The target is a cysteine hydrolase, and the binder is a 122-residue nanobody. The site consists mainly of target loops, with contributions from neighbouring helices and strands. All structures here are predicted, and every statement about binding is computed from them rather than measured.

Target sequence: MKRALIVVDVQNEYFDGGALPISYPPHSFERIKTAISEAQKAEILIVFVQHTSLQKDAGAFVRGSYLWEFHDELKKLKPGLYIEKNHASSFAGTDLNYRLRTLGVDTVAIIGYMTQNCCDATARDASQLGFNVEFLSDANGTLAFSNEAGEVSAQELHQAFLVAQAFGFSRVLTLNEWIPLLKKETSCH

Starting nanobody sequence: EVQVVESGGGLVQPGGSLRLSCAASGFDLSFSLSFMGWYRQAPGNQHERVAIINSKGGTYYPDSVKGRFTISRDNAKNTGYLQMNSLKSEDTAVYYCATQEFVVDLRVRTYWGQGTQVTVSS

The predicted pose of the binder on its target:
Amino acid sequence: MKRALIVVDVQNEYFDGGALPISYPPHSFERIKTAISEAQKAEILIVFVQHTSLQKDAGAFVRGSYLWEFHDELKKLKPGLYIEKNHASSFAGTDLNYRLRTLGVDTVAIIGYMTQNCCDATARDASQLGFNVEFLSDANGTLAFSNEAGEVSAQELHQAFLVAQAFGFSRVLTLNEWIPLLKKETSCH
Amino acid sequence: EVQVVESGGGLVQPGGSLRLSCAASGFDLSFSLSFMGWYRQAPGNQHERVAIINSKGGTYYPDSVKGRFTISRDNAKNTGYLQMNSLKSEDTAVYYCATQEFVVDLRVRTYWGQGTQVTVSS
């Protein structure tokens, strides 16, 4: 078993002053930082994924803007791989699958934003591509939404997508359940 | 459909203040979950975002206006505001309000006003 940690879209748009301020679960960013630190200790491949909108004019995730940049604390870190994407899935229109296969990766852990969007799409694509998928429930996150289909709280949306992930795509586990799995991998070396 | 109308522009001396208003109409529940921005364009330049406010009231300003400009919103009135203080000649531009909502692949549909002229000169 060779694992990669996929850090999906942890960009300033999802924080204070951004267009999509994450509100649930509490402390998701602290869990993301801990997952990265534990992956570094275990010498697990870390992939930073950055979303960039193809939109030329005013919008969100605009290349070169502050709100498009990774969170300031993540900017200080050096990932093993960097992927820029323009679609929800980190695999769509990118070479991520090729790069993971070349490195012998068979298992991906998903953290970042948003639970129901880029994280969900990335996890579903990874499952269909034959990866074992670990979806870290407290290191993903979202906010409340309202549209023509209805209204949901951030908690309702997050929980619904976790249940859907566990049904047919991913092993859903908390950060604390995930960390011991890394020690088993390292001890078998 | 969604319409956006700016007001409050004009001529002001350096160091002066103006308050711009942005009235959105035809907007429904999505205004409370959308984000809003103010943009400006001087002749020969590209659009510059000078303020953004999200659905929860969080704001962002570029360094060129931080501390001088304040964006706010009144969701009950579907109205946004830009308070501009300590105005400088380089703030002279057409100011555009934008009401924005997310669409596929995190692209943004933007509803622009026609713009309001702000001129800072002695």
């Amino acid at each position: 078993m060779k694992r990669a940690l996929i850090v999906v879209d942890v960009q300033n748009e999802y924080f204070d002053g951004g267009a999509l301020p994450i509100s649930y679960p509490p402390h998701s960013f602290e869990r993301i930082k801990t997952a990265i630190s534990e992956a570094q200790k275990a010498e697990i491949l870390i992939v930073f994924v950055q979303h960039t909108s193809l939109q030329k004019d005013a919008g969100a995730f605009v290349r070169g803007s502050y709100l498009w940049e990774f969170h300031d604390e993540l900017k200080k870190l050096k990932p093993g791989l960097y992927i820029e994407k323009n679609h929800a899935s980190s695999f769509a229109g990118t070479d991520l699958n090729y790069r993971l296969r070349t490195l012998g990766v068979d298992t991906v852990a998903i953290i970042g934003y948003m639970t129901q969007n880029c994280c969900d799409a990335t996890a579903r694509d990874a499952s269909q591509l034959g990866f074992n998928v670990e979806f870290l429930s407290d290191a993903n996150g979202t906010l409340a939404f309202s549209n023509e289909a209805g209204e949901v709280s951030a908690q309702e949306l997050h929980q619904a997508f976790l249940v859907a992930q566990a049904f047919g795509f991913s092993r859903v586990l908390t950060l604390n359940e995930w960390i011991p799995l890394l020690k088993k991998e390292t001890s078998c070396h | 459909e969604v319409q956006v109308v700016e007001s409050g522009g004009g001529l002001v001396q350096p160091g002066g203040s103006l308050r711009l208003s942005c009235a959105a109409s035809g907007f429904d529940l999505s205004f409370s979950l959308s984000f809003m921005g103010w943009y400006r364009q001087a002749p020969g330049n590209q659009h510059e975002r000078v303020a953004i406010i999200n659905s929860k009231g969080g704001t962002y300003y570029p360094d060129s206006v931080k501390g001088r400009f304040t964006i706010s919103r009144d969701n009950a009135k579907n109205t946004g505001y830009l308070q501009m203080n300590s105005l400088k000649s380089e703030d002279t531009a057409v100011y555009y309000c934008a009401t924005q909502e997310f669409v596929v692949d995190l692209r943004v549909r933007t509803y622009w006003g026609q713009g309001t002229q702000v001129t800072v000169s002695s």

Numbering is sequential along each chain and follows no antibody scheme. In the starting design, the first binding loop (CDR1) meets target A19, F145 and S146. CDR2 covers target G18, A19, P21 and Y66, while CDR3 reaches the surface around target H51 and F61. All substitutions are in the binder.

The F35W form of the binder is predicted to grip the target far less tightly than the starting design. F35, in CDR1, rests against target A19, and with tryptophan there the complex cannot be modelled reliably. The larger ring may not fit against this loop.

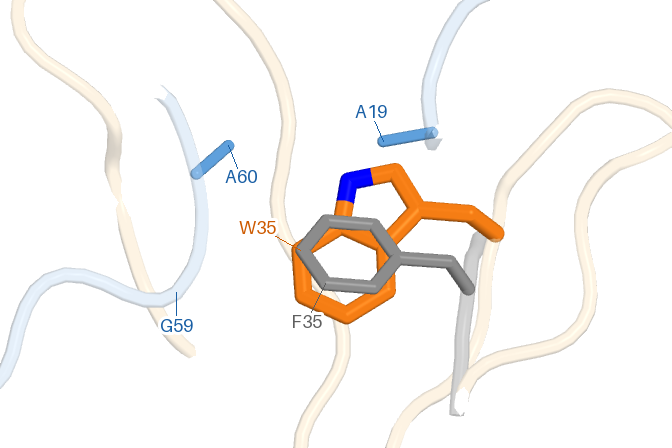
F35W is shown with target A19, G59 and A60, with the old side chain in gray, the new one in orange and target residues in blue. Dashes in these pictures mark polar contacts in a single prediction; a bond that most other predictions lack is treated as absent in the text.

Against the starting design, I52F in CDR2 is predicted to leave binding about the same. Isoleucine only grazes target G17, whereas phenylalanine lies against G17, G18, A19 and L67. Binder S32 and F35 also gain contacts, but the broader interface brings no evident benefit, and I52 stays.

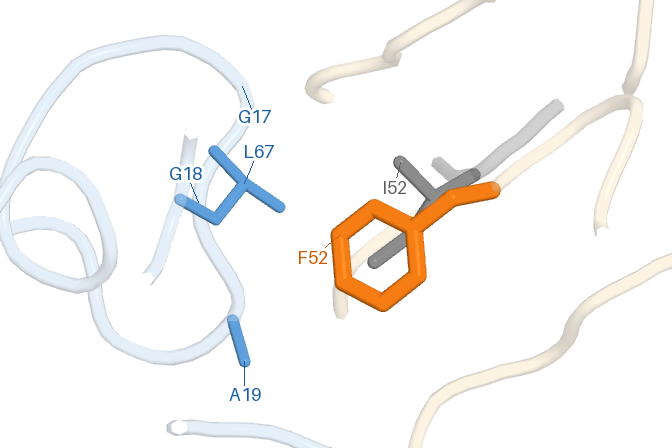
I52F is shown with target G17, G18, A19 and L67.

Carrying L106T in CDR3, the nanobody is expected to be a far weaker binder. Leucine sits against the rings of target H51 and F61, and the threonine variant has no dependable placement. A shorter, more polar side chain probably covers these rings poorly.

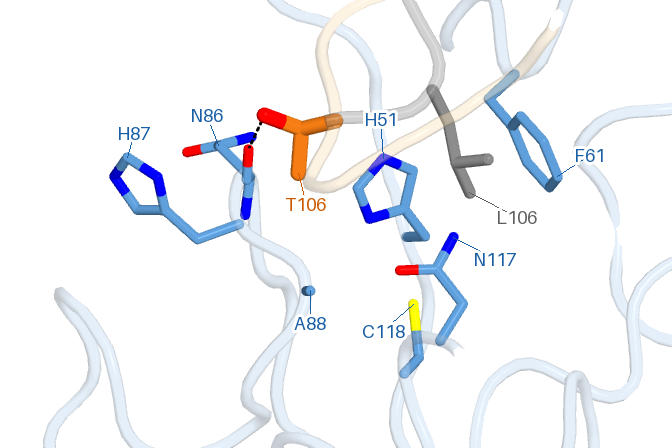
L106T is shown among target residues including H51, F61, H87 and C118.

N54V in CDR2 is expected to weaken the complex greatly. Asparagine forms a hydrogen bond to the backbone of target G18 and touches A19 and P21. Valine's side chain cannot make that bond, which may explain why no convincing bound arrangement emerges.

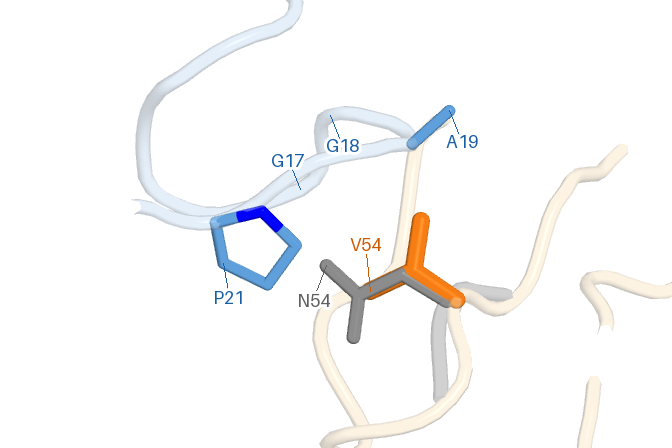
N54V, overlaid on the earlier design's pose, is shown with target G17, G18, A19 and P21.

The K56F form is predicted to hold the target much less tightly. K56, in CDR2, leans on target P21, and with phenylalanine the binder's position becomes uncertain. Aromatic rings often pair well with proline, but here the flexibility or charge of lysine may matter more.

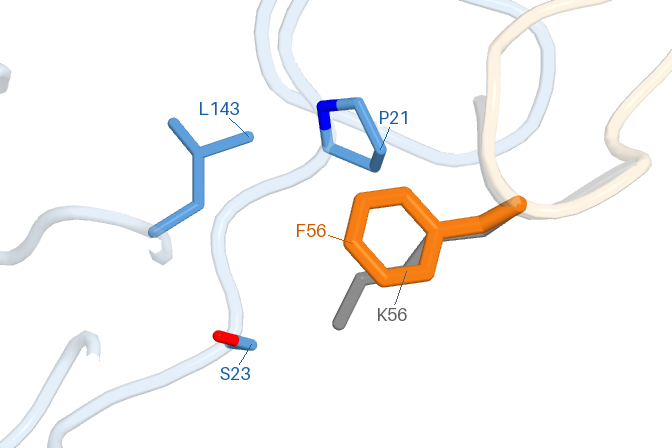
K56F, overlaid on the earlier design's pose, is shown with target P21, S23 and L143.

Against the starting design, T59L in CDR2 is predicted to give a far poorer binder. Threonine makes only glancing contact with target G17, yet the leucine variant cannot be placed with confidence. So marginal a contact does not explain the loss.

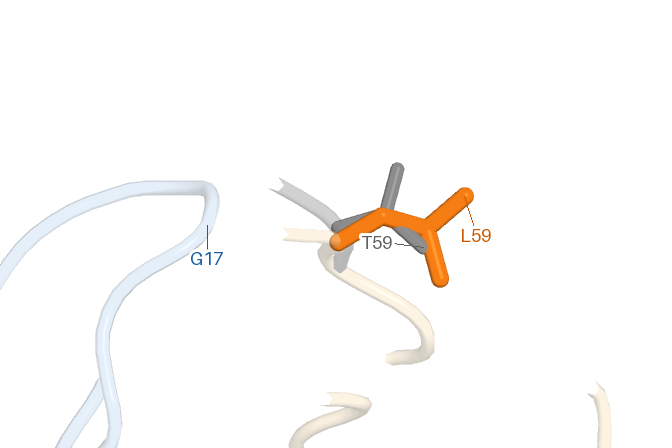
T59L is shown with target G17.

Carrying Y60F in CDR2, the nanobody is expected to bind much as before. Tyrosine contacts target Y66, and phenylalanine adds G17 and L67, while binder I52 gains target A19. The hydroxyl appears dispensable, but removing it offers no advantage, so the starting design remains the best so far.

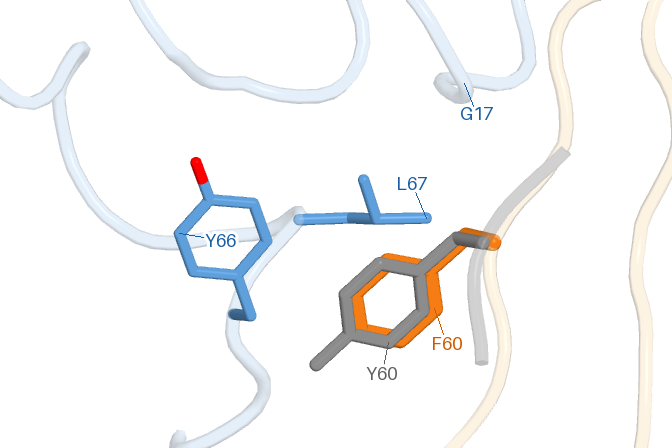
Y60F is shown with target G17, Y66 and L67.

Y60H is expected to strengthen the complex, and this variant becomes the best design so far. Histidine keeps the contact with target Y66 and adds G17 and L67, while binder Y39 loses target A58. Phenylalanine reaches the same residues without a gain, so the smaller, more polar ring may be responsible, though the contacts do not settle this.

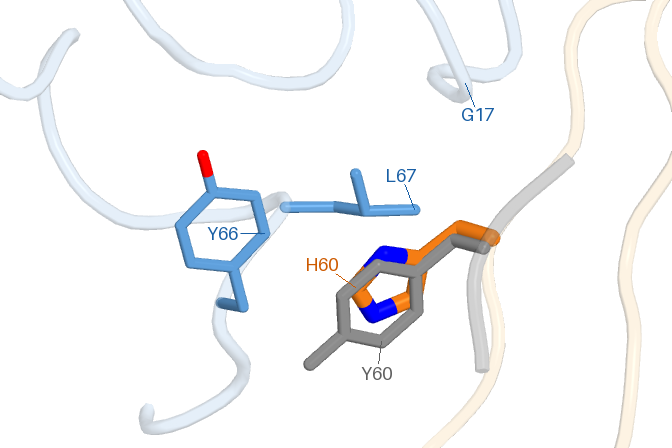
Y60H is shown with target G17, Y66 and L67.

The K56D form of this new design is predicted to grip far less tightly. The CDR2 lysine again starts against target P21, and its replacement leaves no reliable model of the complex. Since an aromatic and a short acidic residue both fare badly, lysine's long, flexible chain or its positive charge seems important.

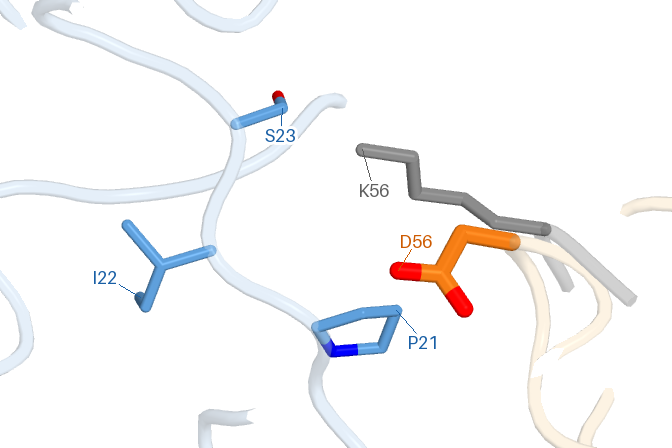
K56D, overlaid on the earlier design's pose, is shown with target P21, I22 and S23.

Against the best design so far, L106F in CDR3 is predicted to give a much poorer binder. Phenylalanine retains target H51 and F61 and also reaches L20, M114 and C118. However, binder N54 loses target A19, binder F102 loses target F61, and binder D105 loses its hydrogen bond to target H87. The ring may displace its neighbours, which together with L106T suggests a space suited to leucine.

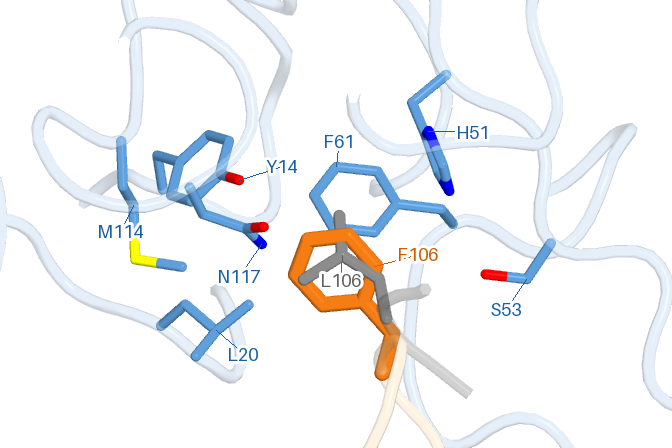
L106F is shown among target residues including L20, H51, F61 and M114.

Carrying T59Y in CDR2, the nanobody is expected to bind far more weakly than the best design so far. Both side chains merely brush target G17. Binder Y39 regains target A58, and binder Q100 and T110 form hydrogen bonds to that residue's backbone, so the contacts leave the decline unexplained.

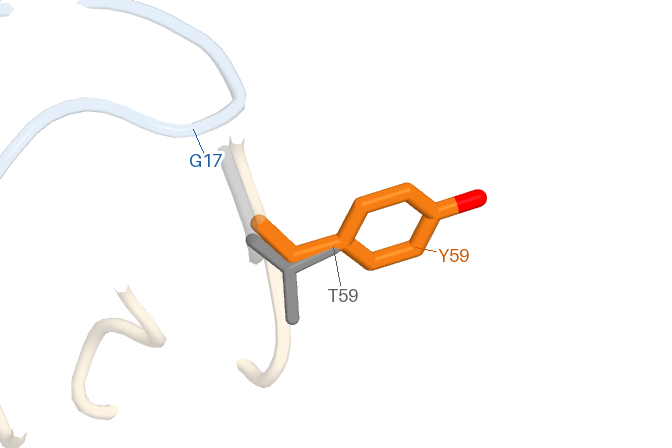
T59Y is shown with target G17.

L29F in CDR1 is expected to strengthen the complex, and it is carried forward with Y60H. Although L29 touches target S146 in the starting design, neither leucine nor phenylalanine keeps a consistent target contact in this comparison. The benefit may be indirect, perhaps through the shape of CDR1.

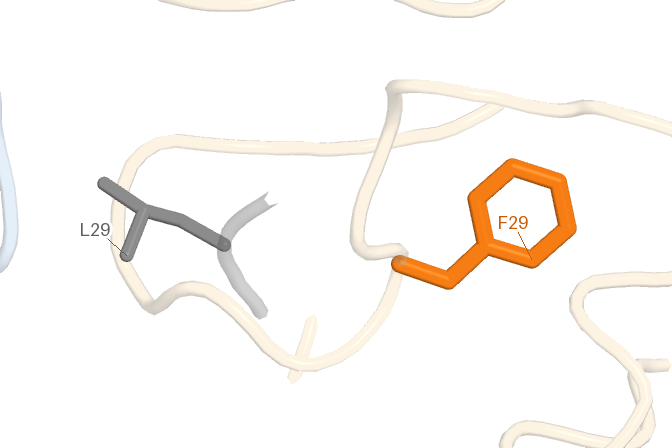
L29F is shown with the old binder overlaid on the new pose and no target residue close enough to draw.

The F35N form is predicted to grip less tightly than the best design so far. In this design, F35 of CDR1 lies against target A19 and G59. Asparagine keeps A19 and forms a hydrogen bond to its backbone, but gives up G59. Other CDR1 residues gain contacts with target A144 and S146, while binder S32 loses its hydrogen bond to target A144, and binder I52 and H60 lose target L67 and Y66, respectively. Taken with F35W, this suggests that phenylalanine has a suitable bulk for the space between the two target loops.

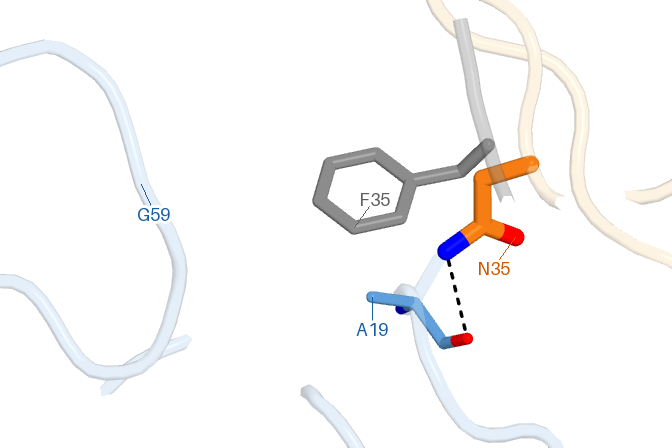
F35N is shown with target A19 and G59.

Against the best design so far, F31N in CDR1 is predicted to give a better binder, and it joins L29F and Y60H. Phenylalanine scarcely reaches target S146, whereas asparagine forms a hydrogen bond to the backbone of this strand residue. A small amide probably suits an available backbone group better than a nonpolar ring does.

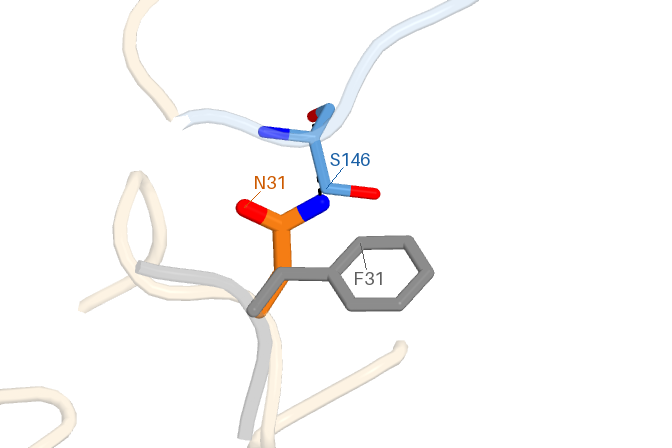
F31N is shown with target S146.

Carrying H60Y, which restores the starting CDR2 residue, the nanobody is expected to bind about as well as the best design so far. Both rings contact target G17, Y66 and L67. H60 is retained, but its earlier advantage is no longer apparent with F29 and N31 present.

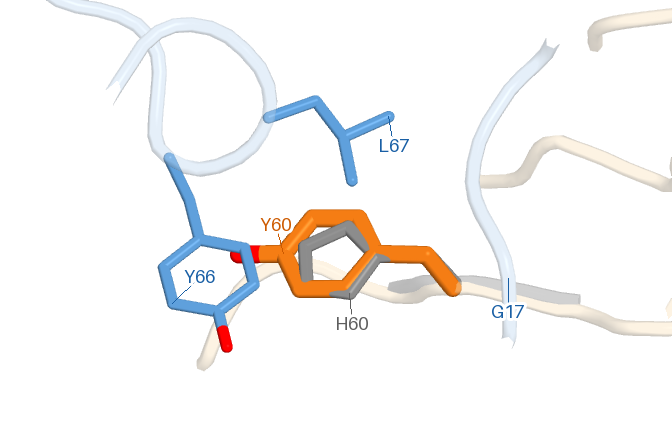
H60Y is shown with target G17, Y66 and L67.

T59Y, now made alongside F29 and N31, is expected to leave the strength of the complex about unchanged, and it is not kept. Either residue only skims target G17, while binder D105 gains a hydrogen bond to target H87. The contrast with the earlier T59Y variant suggests that its effect depends on the rest of the binder.

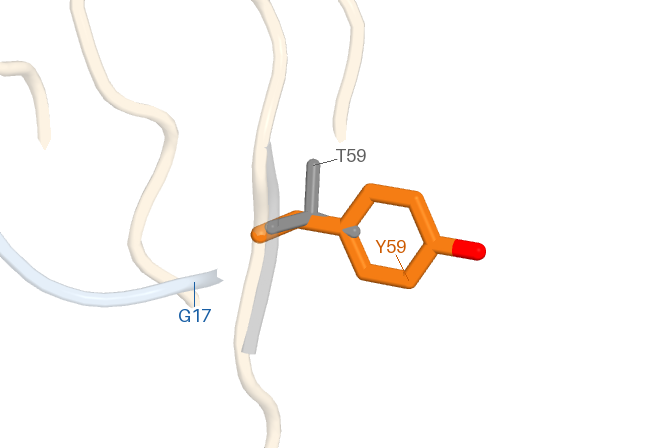
T59Y is shown beside target G17.

The best design overall carries L29F, F31N and Y60H. It is predicted to bind far better than the starting design, and its interface is modelled with confidence.

Final nanobody sequence: EVQVVESGGGLVQPGGSLRLSCAASGFDFSNSLSFMGWYRQAPGNQHERVAIINSKGGTHYPDSVKGRFTISRDNAKNTGYLQMNSLKSEDTAVYYCATQEFVVDLRVRTYWGQGTQVTVSS

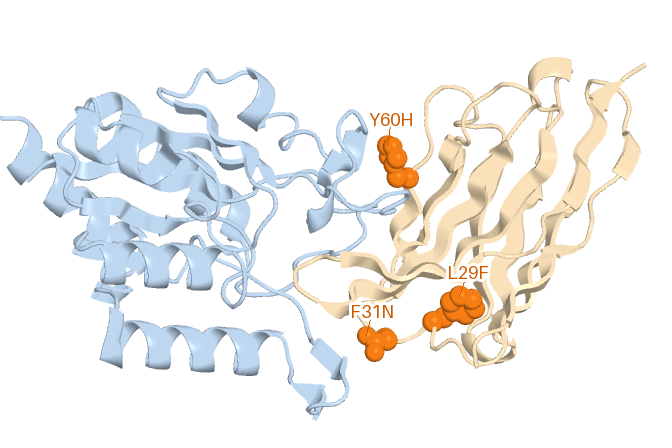
The whole final complex is shown with the target in pale blue, the binder in pale orange and the side chains that differ from the start as orange spheres.

For this target, the predictions favor closely fitted nonpolar side chains combined with hydrogen bonds to the target backbone. The preferred nonpolar residues are phenylalanine at binder position 35, against target A19 and G59, and leucine at 106, against target H51 and F61. Asparagine is favored at binder positions 31 and 54, bonding to the backbones of target S146 and G18, and lysine at 56, beside target P21. Binder position 60 accepts a histidine or tyrosine ring against target Y66 and L67, and phenylalanine at binder position 29 appears to help indirectly. Binder F102 covers target A19, L20, A60 and F61, and binder S32, R49, D105 and V108 supply further hydrogen bonds, although no variant tests these positions.

The predictions argue against tryptophan or asparagine at binder position 35, threonine or phenylalanine at 106, valine at 54, and phenylalanine or aspartate at 56. Threonine is the safer choice at 59, where larger residues are at best neutral. Added contacts alone are a poor guide, since bulkier side chains can touch more of the target while predicted binding stays level or falls.